Scientist: The target is the molybdopterin synthase sulfur carrier subunit from Actinomycetes: MKTVQTTETAVVTLTVRYFAAAKAAAGTAEEQLEVPAGATIDEALAAARSRHDTEFARVLERCSFLLDEVAVRDKSQVVHEGATLDVLPPFAGG

The starting nanobody, numbered sequentially, is: QVQLVESGGGSVQAGGSLRLSCAASGKTLGSYIVGWFRQAPGKEREGVAALFPILDETYYADSVKGRFTVSLDNAKNTVYLQMNSLKPEDTALYYCAAVDIRNWDGDSPEGFDYWGQGTQVTVSA

Structure prediction before any mutation:
């Protein structure tokens, strides 16, 4: 059993789902991330980048996102406990 | 569960315009990715345009950018492909295709679950 050491900031857990080229780059269809409570979508994406390689980071730069099935217009939006973040690469045509 | 019917194909001289329609029934397309594909004789089926309604985003192949426009009429549950400044190279069988965004696994034809039967576009010089 892992011991989580927290001082005053709780963590929230979100599920990140990867589609198409983002799934290939991530090597998985989904993963869970723990981020500090109050973290933004940008900060969650930074946490995701730190778990993957340079190619993933390159793909991620071109992606659009849904948070709980709503299009993300502002990545400064805070993620909540149990949120789902969908990572949608641009359509390449084939 | 989703049925797609294309219409609007035909013959036109180079420089002309056509509007293709893809009428959907069974489910509304709001949570779907809708793509237009085309296949010319002797060539592989290629993506032409796509619409991500939930993201309000569109994609166009380089060969058609600035000439083709994809749109959705929610009330009619119909996707249109407006094709302007047509060239002989645009001659092909055009298909619309759809996939629920939850099942999207790639941009190639294999990534789409529902297909129309196709409508022919012929552009003469």
């Amino acid at each position: 059993m892992k011991t989580v050491q927290t001082t005053e900031t709780a963590v929230v857990t979100l599920t990140v789902r990867y589609f198409a080229a983002a799934k290939a780059a991530a090597g998985t269809a989904e993963e869970q991330l723990e981020v500090p409570a109050g973290a933004t979508i940008d900060e969650a994406l930074a946490a995701a980048r730190s778990r993957h390689d340079t190619e993933f980071a390159r793909v991620l730069e071109r992606c659009s996102f849904l948070l709980d099935e709503v299009a993300v217009r502002d990545k400064s939006q805070v993620v909540h406990e149990g949120a789902t973040l969908d990572v949608l690469p641009p359509f390449a045509g084939g | 569960q989703v049925q797609l019917v294309e219409s609007g194909g035909g013959s036109v001289q180079a420089g002309g315009s056509l509007r293709l329609s893809c009428a959907a029934s069974g489910k509304t397309l709001g949570s779907y990715i809708v793509g237009w594909f085309r296949q010319a004789p002797g060539k592989e089926r290629e993506g032409v345009a796509a619409l991500f309604p939930i993201l309000d985003e569109t994609y166009y192949a380089d060969s058609v950018k600035g000439r083709f426009t994809v749109s959705l009429d929610n009330a009619k549950n119909t996707v249109y492909l407006q094709m302007n400044s047509l060239k002989p190279e645009d001659t092909a069988l055009y298909y619309c295709a759809a996939v629920d965004i939850r099942n999207w696994d790639g941009d190639s034809p294999e990534g789409f679950d529902y297909w129309g039967q196709g409508t022919q576009v012929t552009v003469s010089a």

Colleague: All structures and outcomes here are computed predictions, with no experimental confirmation.

Scientist: What does G106→F/S108→Y do in the binder's CDR3?

Colleague: It is predicted to bind far worse. Originally G106 grazes target A20 and S108 rests against target G94. The variant has no reliable pose, so crowding by the two rings is only a guess.

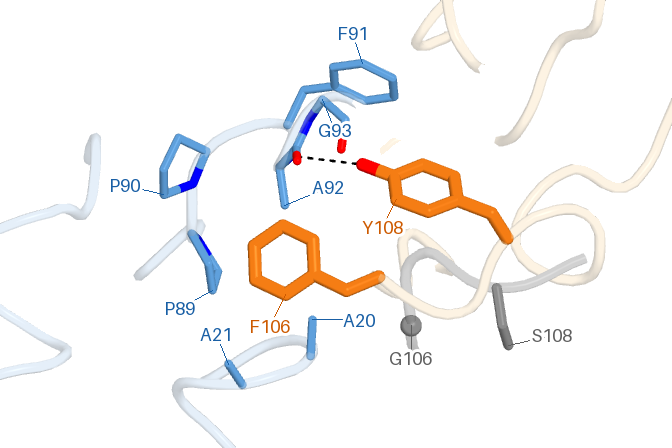
G106→F/S108→Y near target A20 and P89 to G93, with old side chains gray, new ones orange and target residues blue. Throughout, dashed lines are the polar contacts of just the one model drawn; the text goes by what most predictions agree on, which may be fewer bonds.

Scientist: And D107→F, between those positions?

Colleague: Predicted affinity is lower. D107 lies along target F91, A92 and G93 and hydrogen-bonds to the A92 backbone. Phenylalanine cannot make that bond and only brushes F91. Binder W104 gains contact with F91, while binder F112 loses it.

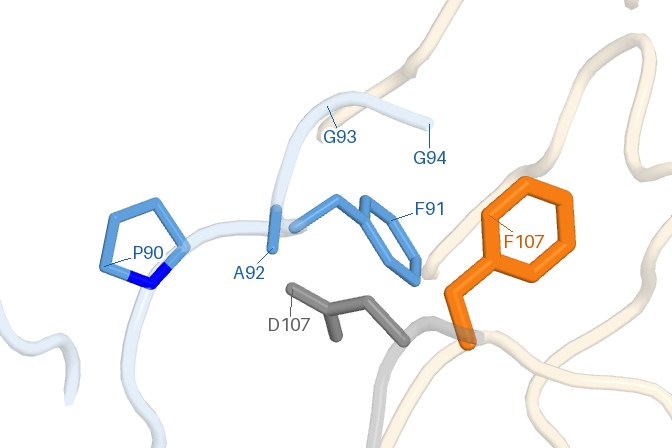
D107→F beside target P90 to G94.

Scientist: What about D56→S/Y59→R in CDR2?

Colleague: The modelled interaction gets much weaker, with no dependable pose. D56 hardly reaches target R73, whereas Y59 covers target F91 to G93 and bonds to the A92 backbone. Losing the tyrosine seems the likelier cause, though neither replacement is isolated.

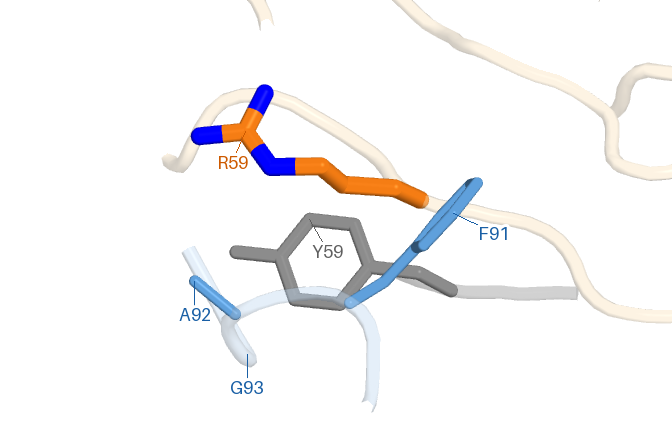
Y59→R beside target F91, A92 and G93.

Scientist: How does I54→V/D105→Q/D107→N fare, across both loops?

Colleague: It is predicted to bind much worse and cannot be placed reliably. In the template, still the starting design, I54 touches target L66, D105 forms a salt bridge with target K23, and D107 bonds to target A92. Neutralizing both acids may weaken those polar links.

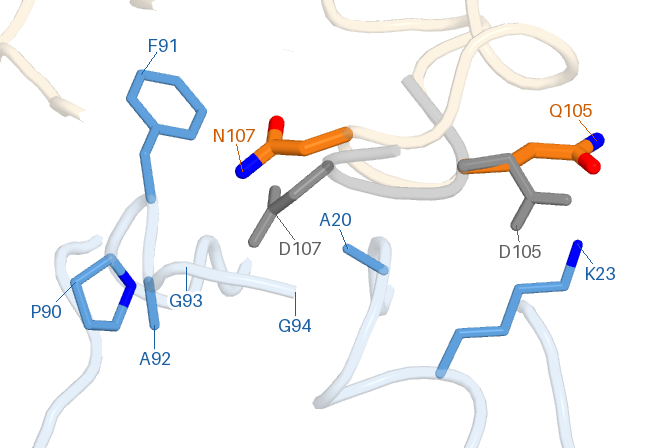
D105→Q/D107→N with target A20, K23 and P90 to G94.

Scientist: What comes of F52→I/R102→L, in CDR2 and CDR3?

Colleague: Predicted affinity is higher, and this becomes the template. R102 pairs with target E69 but sits near the positive target R17. Leucine gives up the salt bridge, avoids the repulsion and nestles against target F19 and E69, while binder W104 loses F19. Position 52 makes little contact either way. Charge relief is a plausible reason, but the replacements share the credit.

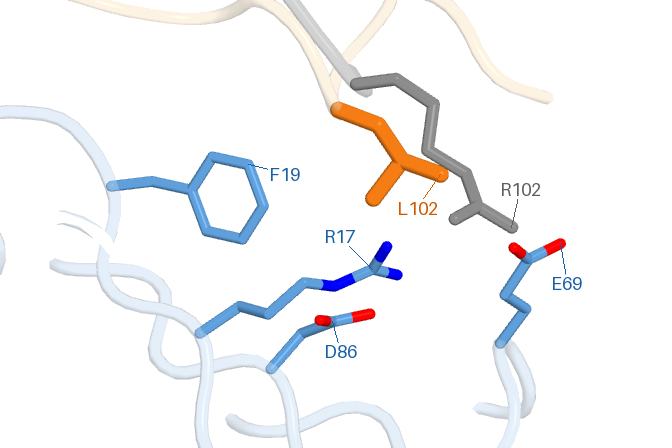
R102→L among target R17, F19, E69 and D86.

Scientist: Then what does L102→W do?

Colleague: Predicted affinity is essentially unchanged, so leucine stays. Tryptophan keeps target F19 and E69 and adds R17, L66 and D86, so a wider footprint need not bring a gain.

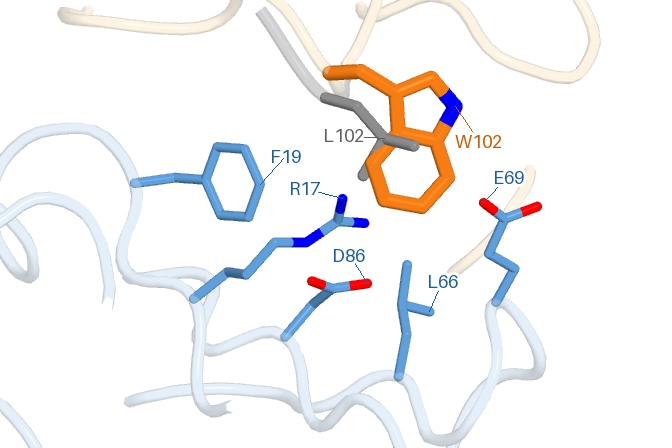
L102→W among target R17, F19, L66, E69 and D86.

Scientist: And L102→F/S108→F?

Colleague: The modelled interaction gets weaker. F102 trades target F19 for L66, and position 108 goes from skimming target G94 to pressing on F91. Binder D107 loses F91 and its bond to target A92, and binder Y59 loses target G93, suggesting that F108 disturbs its neighbours.

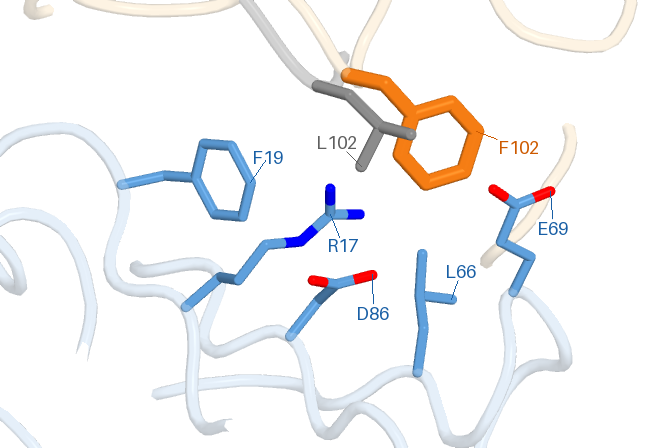
L102→F with target F19, L66 and E69.

Scientist: What happens with I101→V/D105→E/S108→G, all in CDR3?

Colleague: This variant is predicted to bind better and becomes the template. Position 101 still touches target L88, 105 still pairs with target K23, and 108 still skims target G94. These contacts don't explain the gain or single out a replacement.

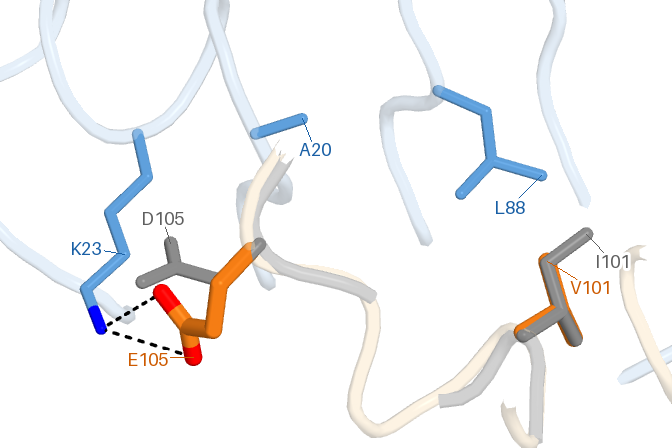
I101→V/D105→E with target A20, K23 and L88.

Scientist: How about Y59→S alone?

Colleague: Predicted affinity is lower. Serine touches target F91 and bonds to its backbone, but loses A92 and G93. The new bond apparently cannot make up for the ring's broad coverage.

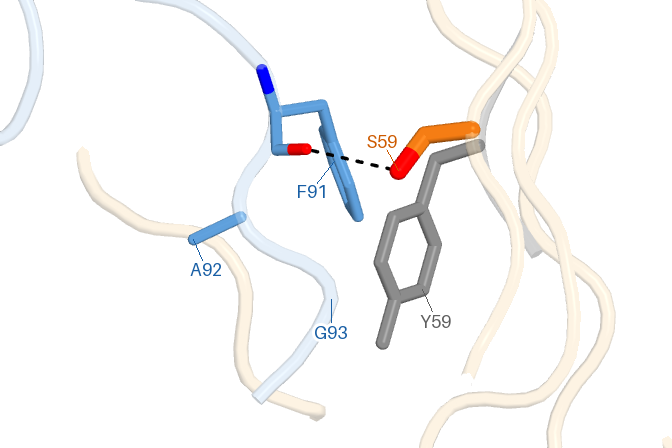
Y59→S beside target F91, A92 and G93.

Scientist: And I52→T/I54→V/Y59→L, all in CDR2?

Colleague: It is predicted to bind far worse. Position 52 loses its faint touch on target F91, V54 keeps target L66, and binder L55 gains L66. Like serine, L59 reaches only F91, which may account for part of the loss.

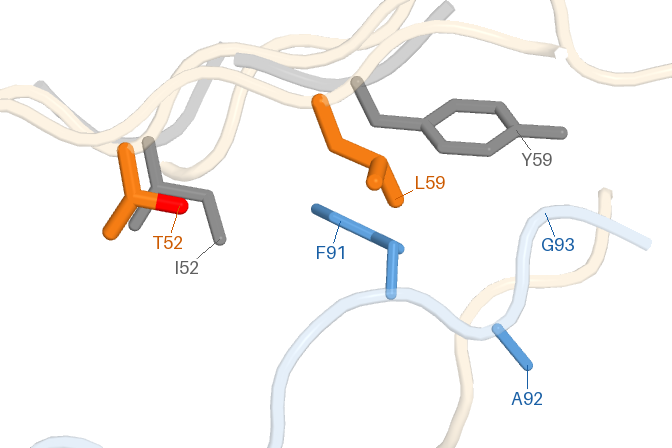
I52→T/Y59→L near target F91, A92 and G93.

Scientist: What does I52→W do?

Colleague: The modelled interaction gets much weaker. Where isoleucine just grazes target F91, tryptophan presses on it and on L88. Binder L102 loses target F19, and binder W104 gains F19 but loses its backbone bond to target A20. The added bulk seems to shift CDR3.

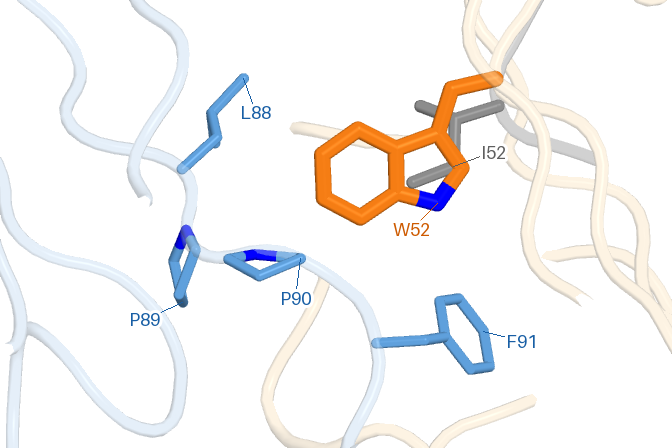
I52→W against target L88 to F91.

Scientist: What about L55→V/W104→L/D107→Q?

Colleague: Predicted affinity is much lower. V55 keeps target S64 but loses L88. W104 spans target A20, L88, P89 and F91, whereas leucine keeps only A20, without the backbone bond. Q107 bonds to target P90 and A92 instead of A92 and G93, and I33 in CDR1 loses F91. Removing the broad tryptophan ring probably contributes.

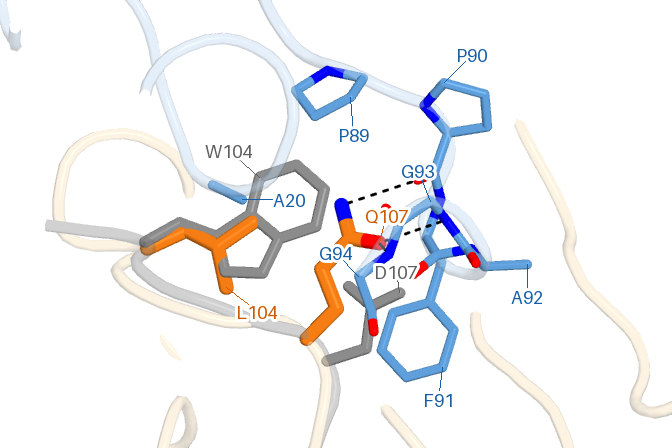
W104→L/D107→Q with target A20 and P89 to G94.

Scientist: And W104→R by itself?

Colleague: It is predicted to bind far worse, and no trustworthy pose emerges. A flexible, charged side chain presumably suits this nonpolar patch poorly compared with a flat ring.

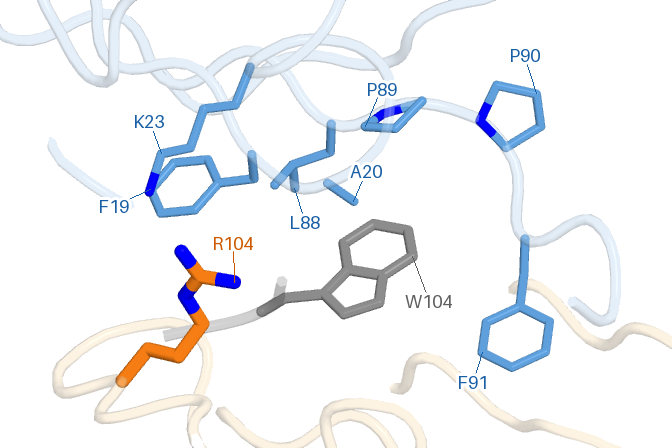
W104→R, laid onto the template's pose, near target F19, A20, K23 and L88 to F91.

Scientist: How does A50→Y/G106→K/D107→M fare, in CDR2 and CDR3?

Colleague: The modelled interaction gets far weaker. Position 50 still meets target F91, now joined by binder I52, while K106 has no stable contact. M107 touches target F91 and A92 without aspartate's hydrogen bonds, and binder W104 loses target L88 and its bond to A20. Both crowding and lost bonds could matter.

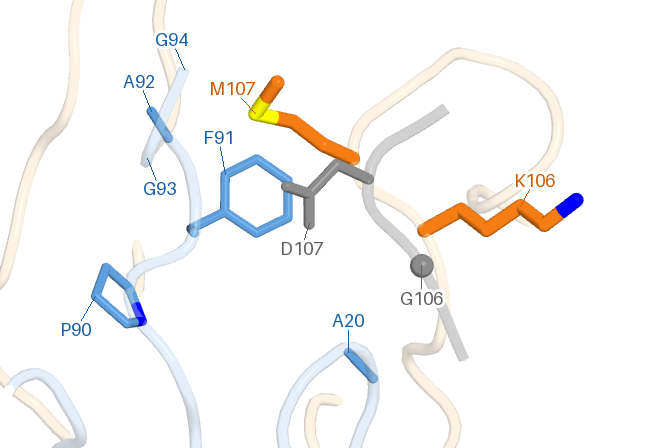
G106→K/D107→M near target A20 and P90 to G94.

Scientist: What of Y59→R/L102→I?

Colleague: Predicted affinity is far lower. R59 touches target P90 and F91 but leaves A92 and G93. I102 loses target E69 and only skims R17 and F19, and binder W104 loses its bond to target A20. Both loops appear to fit less well.

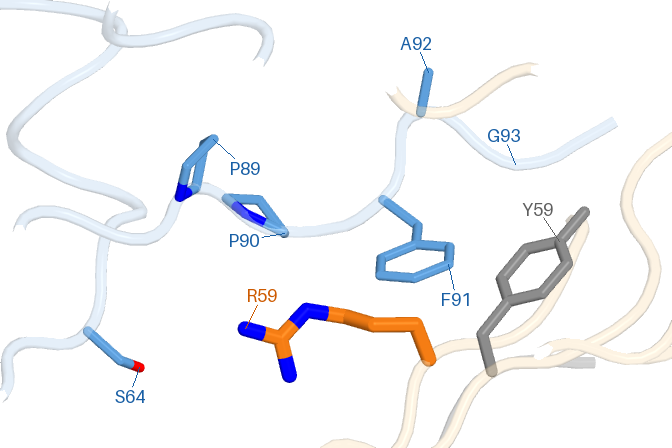
Y59→R with target S64 and P89 to G93.

Scientist: And L55→V by itself, in CDR2?

Colleague: The modelled interaction gets stronger, making this the template. Valine keeps target S64 and releases L88, while binder W104 gains target F19. The shorter side chain may let the loops settle, though that same F19 contact also appears with the unfavorable I52→W. The earlier loss involving V55 therefore probably comes from the replacements at 104 and 107.

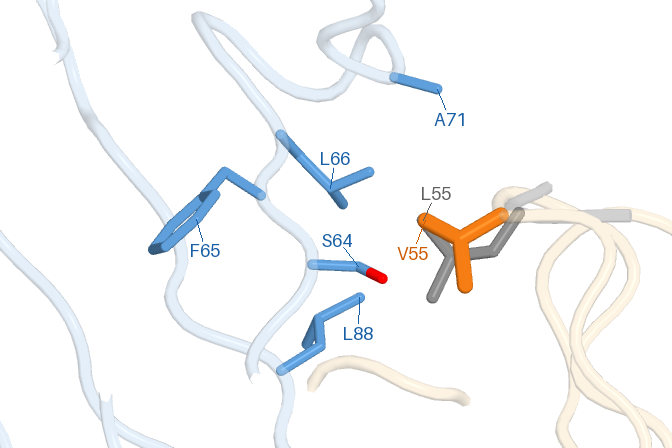
L55→V near target S64, L66 and L88.

Scientist: What does W104→Y/E105→W do?

Colleague: It is predicted to bind much worse. Y104 keeps target P89 and A20, including the backbone bond, but loses F19, L88 and F91. W105 forfeits the salt bridge to target K23 and merely brushes A20. Either loss could contribute.

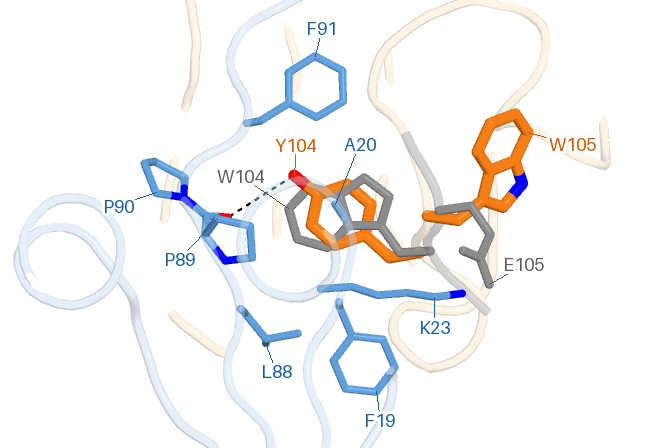
W104→Y/E105→W with target F19, A20, K23 and L88 to F91.

Scientist: And L102→V/G106→D/D107→L?

Colleague: Predicted affinity is much lower, with no credible pose to inspect. In the template, L102 meets target F19 and E69, G106 grazes target A20, and D107 bonds to the backbone of target A92 and G93. Leucine's inability to make those bonds is one possible cause.

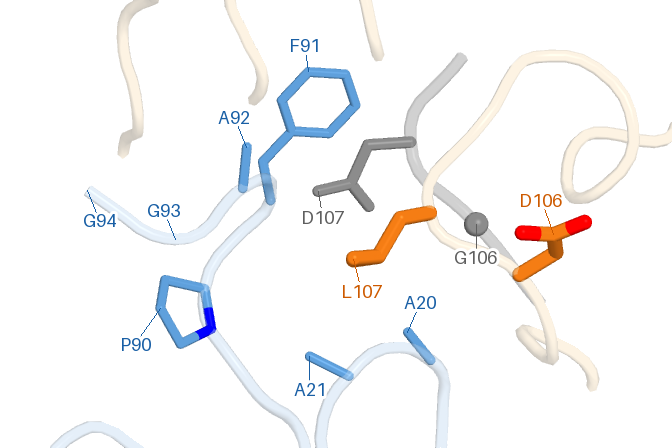
G106→D/D107→L near target A20, A21 and P90 to G94.

Scientist: Which design is best overall?

Colleague: The template carrying F52→I/L55→V/I101→V/R102→L/D105→E/S108→G. It is predicted to bind far better than the start, with a confidently modelled interface: QVQLVESGGGSVQAGGSLRLSCAASGKTLGSYIVGWFRQAPGKEREGVAALIPIVDETYYADSVKGRFTVSLDNAKNTVYLQMNSLKPEDTALYYCAAVDVLNWEGDGPEGFDYWGQGTQVTVSA

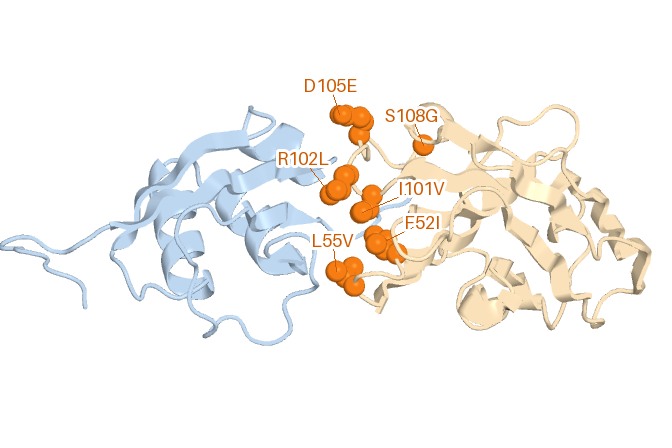
The final complex, with the target pale blue, the binder pale orange and side chains that differ from the start as orange spheres.

Scientist: So what does this target want from a binder?

Colleague: The predictions favor two broad aromatics: W104 across target F19, A20, L88, P89 and F91, and Y59 along target F91 to G93. Binder I33, A50 and F112 also surround F91. The favored polar links are aspartate at 107 for the backbone of target A92 and G93, and an acid at 105 for target K23, while binder E57 bonds to target S64.

Around these, they favor modest nonpolar side chains: I54 on target L66, V55 on target S64, V101 on target L88, and L102 on target F19 and E69, where tryptophan does about as well. They disfavor tryptophan at 52 and replacing Y59, W104 or D107. Keeping 50, 106 and 108 small also looks preferable, though that evidence comes only from combined replacements.